# Mutations in a minibinder designed against xanthine dehydrogenase

The target was xanthine dehydrogenase from Actinomycetota, possibly one domain of it.

Target sequence: MTSDGTARDPTERTAAAWPTLGRRQPSDTGGPVSDSPSNDAIDPATDPACAVAHGDAPDPRVEDRELVAVYGTEVASYLLAWGRELGFRTVLVEPDPARVTLAHRAAADLITDDPRSLAVEAHTDVVVTDHHRDDLGPVMAPLVTGTPRWIGIMGSPRHAGPHGPALRAEGVDADLIATVQRPIGLDIGSKTPAEIALSTLAGLVADRAGRSGGFPSPSPEQATAASG

Starting binder sequence: DELRERYSRYSYEELVYLLAAQAAGPGDPEREQAYRDRFAEFSYDELVEMGAAEARAIGDPEQREALLREAEEIIERYRRERRR

The predicted pose of the binder on its target:
Amino acid sequence: MTSDGTARDPTERTAAAWPTLGRRQPSDTGGPVSDSPSNDAIDPATDPACAVAHGDAPDPRVEDRELVAVYGTEVASYLLAWGRELGFRTVLVEPDPARVTLAHRAAADLITDDPRSLAVEAHTDVVVTDHHRDDLGPVMAPLVTGTPRWIGIMGSPRHAGPHGPALRAEGVDADLIATVQRPIGLDIGSKTPAEIALSTLAGLVADRAGRSGGFPSPSPEQATAASG
Amino acid sequence: DELRERYSRYSYEELVYLLAAQAAGPGDPEREQAYRDRFAEFSYDELVEMGAAEARAIGDPEQREALLREAEEIIERYRRERRR
């Protein structure tokens, strides 16, 4: 494999202390959605999520997270930049070096032109940001067969996506093809690249937490908190 | 290679300023500062390669030379501001 990029052997990646110093600790995305008992002790200073938001408790490290954006689109630049702030280790896969911008380089911990060079892991989320590329099958196949935590592809919910036939042509099992999520992102009416990235990342955070995403209903105990 | 040599003539601080200006685009000083903060987290060799790689990816030689001229203008602006 000859890569014109500066990609390193991905098997040398670790979750810790990469040379991209200044990675910000994300806000606690695994913080509890409150269904706590109501009483007078439920003030902002004692609520764990509130304590983190106010800087009153250490920001807990999230579990290892990796985000792979596939193709160097404007959506990918937002996914990588905001994913980094959310504690994801960020990777860009883009076979065409002319599509890699400085915004991508600022946000990605690793950039590669070859998806086969990645060690896709069980904590990896993969977001395919362009379904119009001629190399969709060859690029997606190693990512799908690496069995990531989650893989999705952008596209209209009104039509079957092109990834099914493309992956079949690569010999990928139907069961693995069926794991590819489409459409993706929370249903927020997203229209701009930034909004699309926002809906996708919020969806991934919710999915990792086992939640559907959306404003939760108050608990019955919160509705009666003044009685304590 | 020749593009890496060209970018290696800039100092670390000049590369941070240059790449941030190019990434942010015109007219947004807060965005440009955010990029300066981010690019300051990379090593000198990484910043040199970032500049060279962007120029290398441009296929049209005239467009590539225009990017290189823009880079020189941005660096000259930085140098003038530092001399005050």
């Amino acid at each position: 494999m000859t890569s014109d990029g500066t990609a390193r052997d991905p098997t040398e990646r670790t979750a810790a202390a990469w040379p991209t110093l200044g990675r910000r600790q994300p806000s606690d995305t695994g913080g509890p959605v409150s269904d706590s008992p109501s009483n007078d002790a439920i003030d902002p200073a004692t609520d764990p999520a509130c304590a983190v938001a106010h800087g009153d408790a250490p920001d807990p490290r999230v579990e290892d997270r990796e985000l792979v954006a596939v193709y160097g689109t404007e959506v990918a630049s937002y996914l990588l930049a905001w994913g980094r702030e959310l504690g994801f280790r960020t990777v860009l896969v883009e076979p065409d070096p002319a599509r890699v911008t400085l915004a991508h380089r600022a946000a990605a911990d690793l950039i590669t032109d070859d998806p086969r060079s990645l060690a896709v892991e069980a904590h990896t989320d993969v977001v395919v940001t362009d379904h119009h590329r001629d190399d969709l099958g060859p690029v997606m196949a190693p990512l799908v067969t690496g069995t990531p935590r989650w893989i999705g592809i952008m596209g209209s919910p009104r039509h079957a996506g092109p990834h099914g036939p493309a992956l079949r042509a690569e010999g990928v099992d139907a069961d693995l093809i069926a794991t590819v999520q489409r459409p993706i992102g929370l249903d927020i009416g997203s229209k701009t690249p930034a909004e699309i990235a926002l809906s996708t990342l919020a969806g991934l955070v919710a999915d990792r937490a086992g939640r559907s995403g959306g404003f939760p209903s108050p608990s019955p105990e919160q509705a009666t908190a003044a009685s304590g | 290679d020749e593009l890496r040599e060209r970018y290696s003539r800039y100092s670390y601080e000049e590369l941070v300023y240059l790449l941030a200006a190019q990434a942010a685009g015109p007219g947004d000083p807060e965005r440009e500062q955010a990029y300066r903060d981010r690019f300051a987290e990379f090593s000198y060799d990484e910043l040199v390669e970032m500049g060279a790689a962007e120029a290398r990816a441009i296929g049209d030689p005239e467009q590539r030379e225009a990017l290189l001229r823009e880079a020189e203008e941005i660096i000259e602006r930085y140098r003038r501001e530092r001399r005050r």

All structures and binding effects were computed rather than measured.

## 1. Positions 42 and 57

Carrying the binder mutations F to L at position 42 and A to L at position 57, the complex was predicted to be far less stable than with the starting design, the first reference. Binder F42, in a loop, had rested on target A106, and binder A57, in helix 4, on target A98. The mutant could not be placed reliably. Leucine may have been too small at 42 or too bulky at 57.

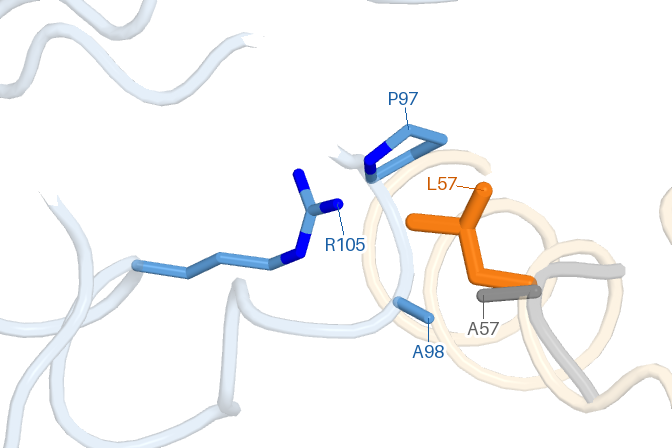
A to L at binder position 57, overlaid on the reference pose near target P97, A98 and R105, with the old side chain gray, the new one orange and target residues blue. Only one of the repeated predictions is pictured each time, with dashes for its possible hydrogen bonds; the description keeps to bonds found in a majority of the models.

## 2. Positions 53 and 57

For A to I at position 53 with A to G at position 57, the prediction was much poorer binding. Binder A53 had only grazed target R105, and no dependable pose emerged after the change. Isoleucine offers nothing to arginine's charge, while glycine removes the methyl that met target A98 and may loosen helix 4.

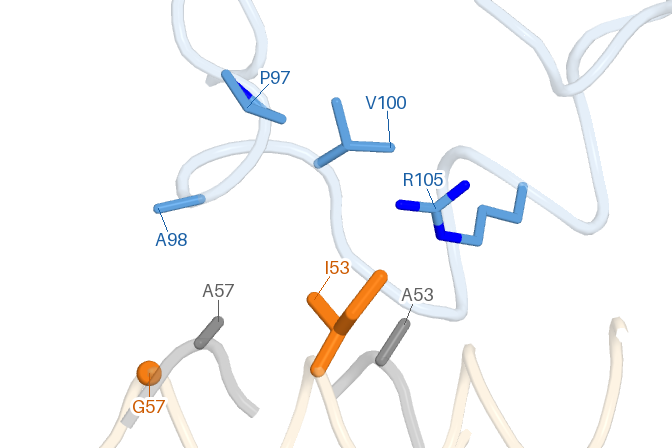
A to I at binder position 53 and A to G at 57, with target P97, A98, V100 and R105.

## 3. Positions 22, 39, 53 and 54

When Q to L at position 22, F to L at 39, A to W at 53 and E to Q at 54 were introduced, predicted binding was greatly weakened. Binder F39 had lain against target A106 and binder E54 against target L102, while binder Q22 and A53 had brushed target L102 and R105, respectively. The mutant's placement was uncertain. Losing the ring at 39 or crowding position 53 could have been responsible.

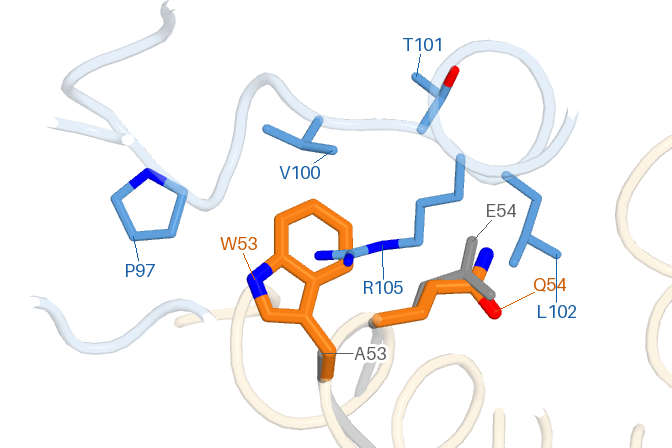
A to W at binder position 53 and E to Q at 54, overlaid on the reference pose near target P97, L102 and R105.

## 4. Positions 23, 38 and 41

With the reference as the baseline, A to V at position 23, R to E at 38 and E to T at 41 sharply lowered predicted affinity. Binder A23 had lightly touched target L102, and binder E41 target P19, T20 and R84. Binder R38, in helix 3, had leaned on target A106 and hydrogen-bonded to its backbone, despite the like charge of target R84 nearby. Glutamate would remove that repulsion but cannot donate the hydrogen bond, which may have mattered more. No credible pose was found.

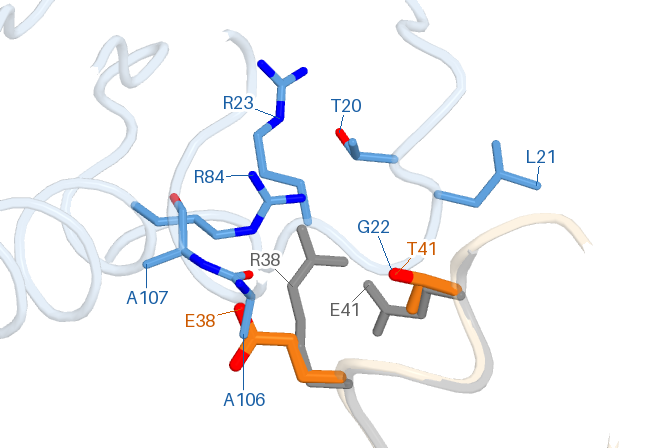
R to E at binder position 38 and E to T at 41, overlaid on the reference pose near target T20, R84 and A106.

## 5. Positions 50 and 54

With M to K at position 50 and E to D at 54, affinity was estimated to be far below that of the reference. Binder M50 had packed against target R105, and binder E54 against target L102. The mutant had no settled pose. Lysine may have been repelled by the arginine, and the shorter aspartate may have fallen short of the leucine.

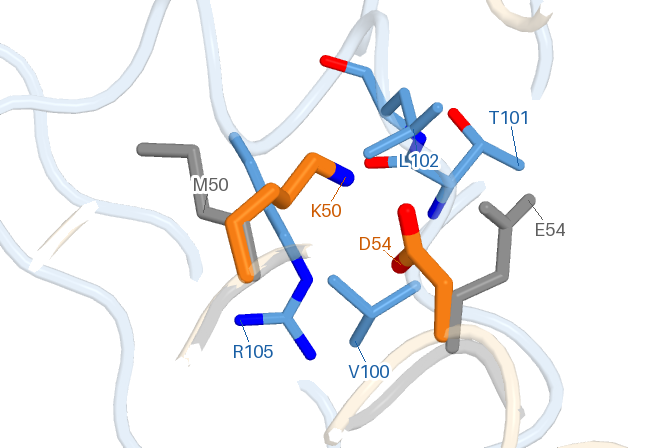
M to K at binder position 50 and E to D at 54, overlaid on the reference pose near target L102 and R105.

## 6. Positions 38, 50, 54 and 56

Against the reference, R to Y at position 38, M to D at 50, E to W at 54 and R to F at 56 were predicted to give a much poorer binder. Binder R56 had no stable contact, but the other residues had engaged target A106, R105 and L102, in that order. No reliable complex was obtained. Aspartate could attract target R105, but any such gain apparently failed to offset the other changes.

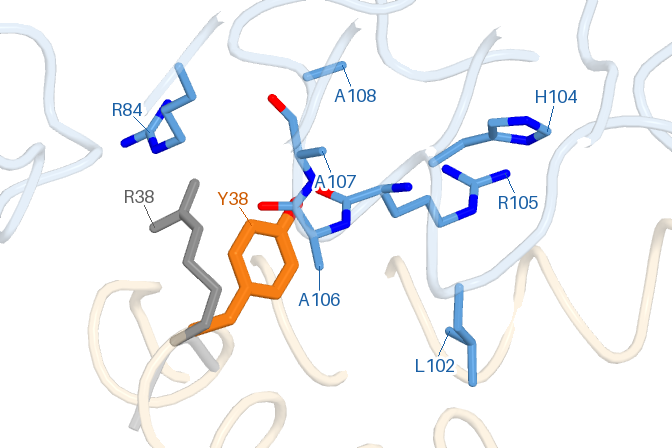
R to Y at binder position 38, overlaid on the reference pose near target R84, R105 and A106.

## 7. Positions 28, 53 and 54

Carrying D to N at position 28, A to E at 53 and E to H at 54, the complex was predicted to be more stable than the reference. Where alanine had hardly reached target R105, binder E53 formed a salt bridge with it. Binder H54 kept the contact with target L102 and extended it to T101. Loop position 28 made no lasting contact in either form.

The pose shifted, bringing binder Q22 against target L102 and letting binder R31 hydrogen-bond to target Y78. Charge pairing and the histidine ring's broader packing plausibly helped, though neither was tested alone. This mutant became the reference.

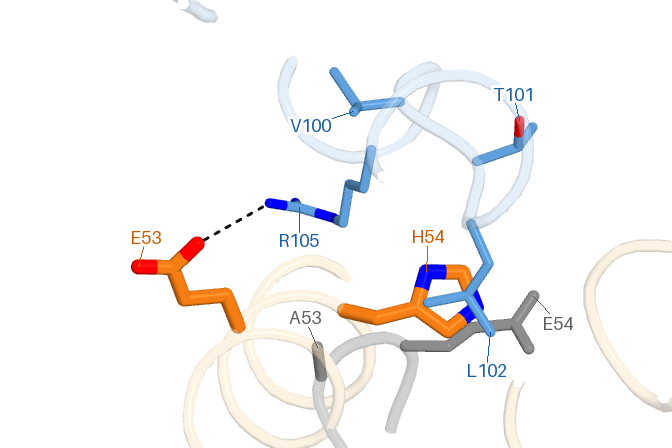
E to H at binder position 54 and A to E at 53, with target V100, T101, L102 and R105.

## 8. Positions 23, 39, 41 and 54

For A to Q at position 23, F to V at 39, E to W at 41 and H to Y at 54, the computed result was much poorer binding. Binder A23 and H54 had sat against target L102, H54 also against T101, and binder F39 against target A106. Binder E41 had no consistent partner. The mutant could not be positioned with confidence. Larger residues may have crowded target L102, or valine may have left a gap at A106.

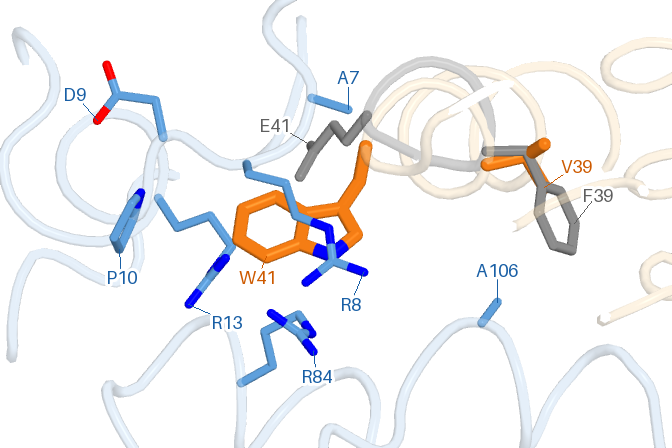
E to W at binder position 41 and F to V at 39, overlaid on the reference pose near target R13, R84 and A106.

## 9. Positions 12 and 50

When Y to H at position 12 and M to I at 50 were introduced, predicted binding improved. Binder position 12, in helix 2, made no persistent contact before or after. Binder I50 packed against target R105 as methionine had, and its less flexible side chain may have suited the arginine's aliphatic stem.

The pose moved again. Binder F42 regained contact with target A106, while binder Q22, R31 and H54 lost their contacts with target L102, Y78 and T101, respectively. These exchanges did not clearly explain the gain. Both mutations were carried into the new reference.

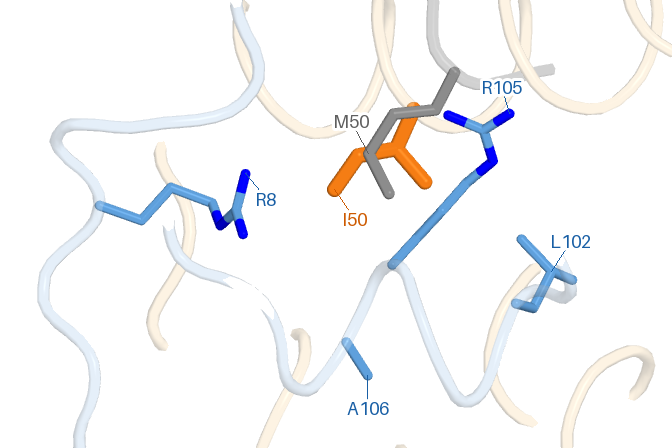
M to I at binder position 50, with target R8, L102, R105 and A106.

## 10. Positions 42, 46 and 54

Relative to the reference, F to V at position 42, E to W at 46 and H to S at 54 greatly lowered predicted affinity. Binder F42 had covered target A106 and binder H54 had met target L102, while binder E46 had no regular contact. The mutant's pose was unresolved. Replacing both rings with small side chains probably removed useful packing.

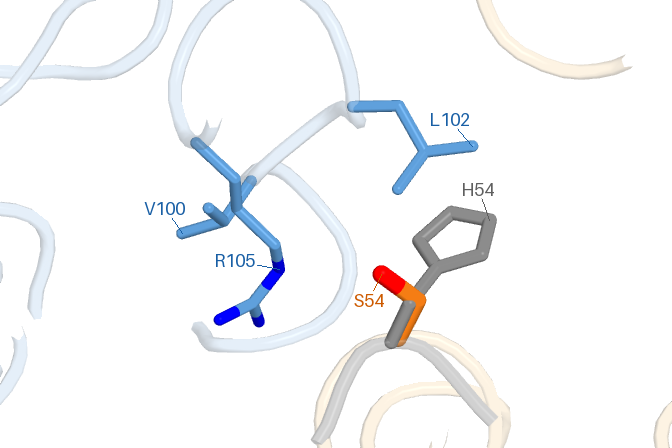
H to S at binder position 54, overlaid on the reference pose near target V100, L102 and R105.

## 11. Positions 37 and 41

The affinity of the mutant with D to E at position 37 and E to H at 41 was estimated to be far lower than that of the reference. Neither of these helix 3 residues had held a contact with the target, yet the mutant yielded no trustworthy pose. The contacts did not explain the loss.

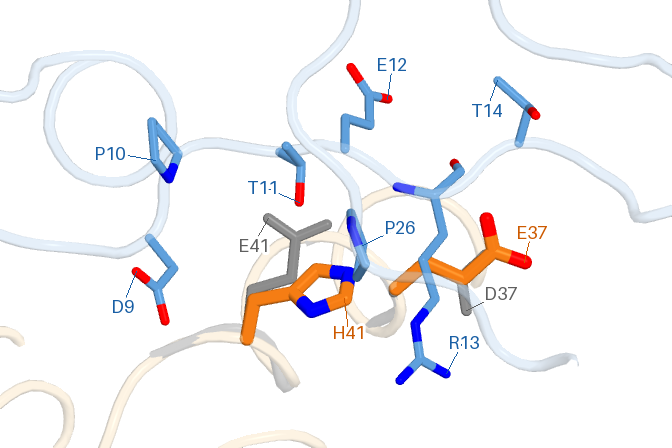
E to H at binder position 41 and D to E at 37, overlaid on the reference pose near target D9, E12 and R13.

## 12. Positions 8, 17, 19 and 35

Against the reference, S to A at position 8, Y to E at 17, L to Y at 19 and Y to L at 35 were predicted to give a better binder. Binder positions 8 and 17 had no sustained contact in either design. Binder Y19, in helix 2, lay against target L102 as leucine had. Binder L35, in helix 3, kept tyrosine's contact with target A103 but lost that with A106.

The binder adopted a different pose. Moving aromatic bulk from 35 to 19 may have improved the fit around target L102 and A103, although no mutation was isolated. This mutant became the reference.

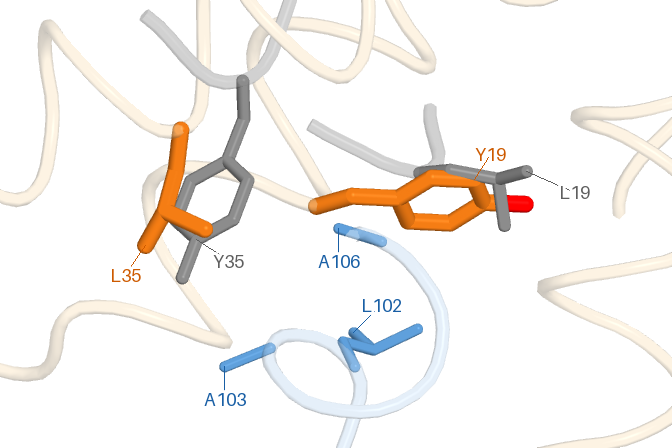
Y to L at binder position 35 and L to Y at 19, with target L102, A103 and A106.

## 13. Positions 39, 42 and 57

Carrying F to W at position 39, F to V at 42 and A to F at 57, the complex was modelled as far less stable than the reference. Binder F39 had spanned target L102 and A106, binder F42 had adjoined A106, and binder A57 now met target P97. No reliable placement remained. Added bulk at 39 or 57, or lost bulk at 42, may have spoiled a close fit.

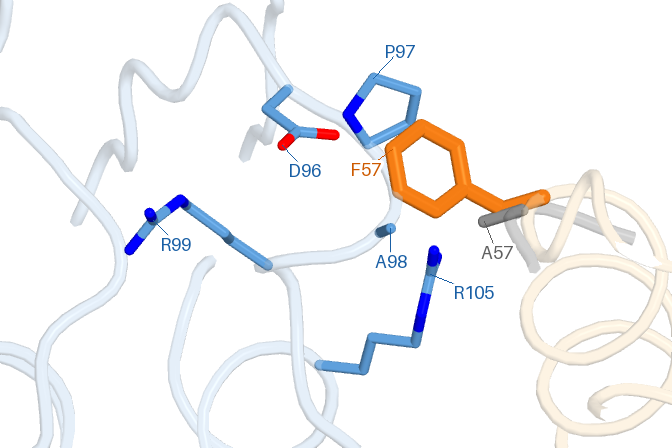
A to F at binder position 57, overlaid on the reference pose near target P97, A98 and R105.

## 14. Positions 38, 39 and 53

For R to M at position 38, F to D at 39 and E to R at 53, much poorer binding was predicted, with no well-defined pose. Each mutation offered a plausible cause. Methionine could not make binder R38's hydrogen bond to target A106, aspartate put charge where binder F39 had covered nonpolar target L102 and A106, and arginine replaced binder E53's salt bridge to target R105 with a like charge.

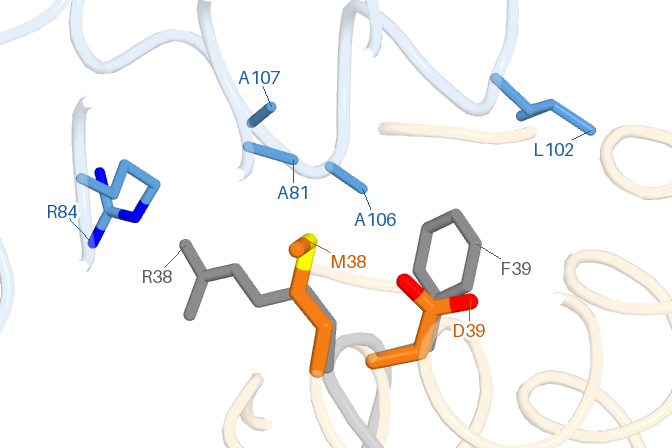
R to M at binder position 38 and F to D at 39, overlaid on the reference pose near target R84, L102 and A106.

## 15. Positions 38, 50 and 57

When R to V at position 38, I to M at 50 and A to Q at 57 were introduced, predicted binding was greatly weakened, and the pose was indeterminate. Valine could not keep binder R38's hydrogen bond to target A106, and glutamine may have been too large beside target P97. Methionine had packed against target R105 in earlier references, so its return seemed a less likely cause.

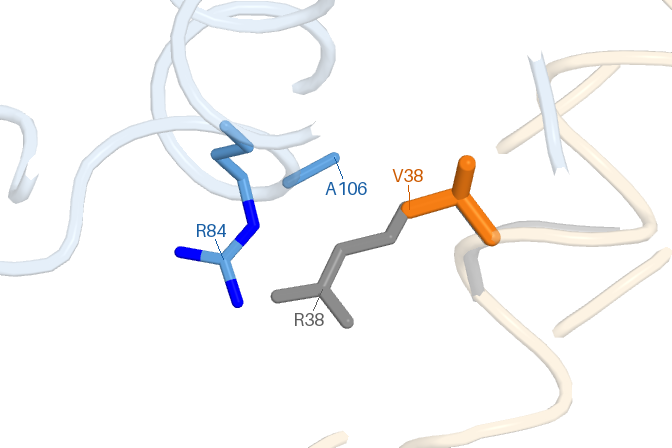
R to V at binder position 38, overlaid on the reference pose near target R84 and A106.

## What the predictions favored

The best design was mutant 12, which included the mutations of mutants 7 and 9. It was predicted to bind far better than the starting design, with a confidently modelled interface.

Final binder sequence: DELRERYARYSHEELVELYAAQAAGPGNPEREQALRDRFAEFSYDELVEIGAEHARAIGDPEQREALLREAEEIIERYRRERRR

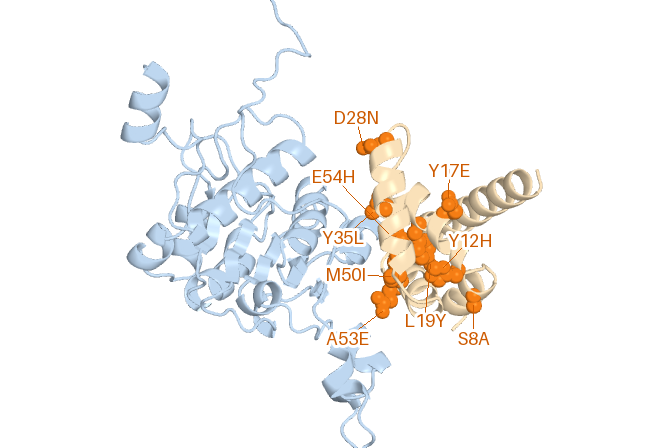
The final complex, with the target pale blue, the binder pale orange and side chains that differ from the start as orange spheres.

The predictions favored close packing around target L102, A103 and A106. Binder Y19, Q22, A23, F39 and H54 surrounded L102, binder A23 and L35 met A103, and binder R38, F39 and F42 covered A106. This surface appeared to suit phenylalanine at 39 and 42 and small side chains at 23 and at 57, the latter against target P97.

Target R105 was best matched by a nonpolar residue at binder position 50 and an acid at 53. Binder H54 also packed against target R105 and T101 and hydrogen-bonded to the backbone of V100. Binder R38 donated a hydrogen bond to the backbone of target A106 despite nearby R84. Binder R31 formed a salt bridge with target E74, hydrogen-bonded to S77 and Y78, and lay against Y78.

The predictions argued against replacing binder A23, R38, F39, F42, H54 or A57, and against positive charge facing target R105. Because mutations always came in groups, these preferences remained inferences about individual positions.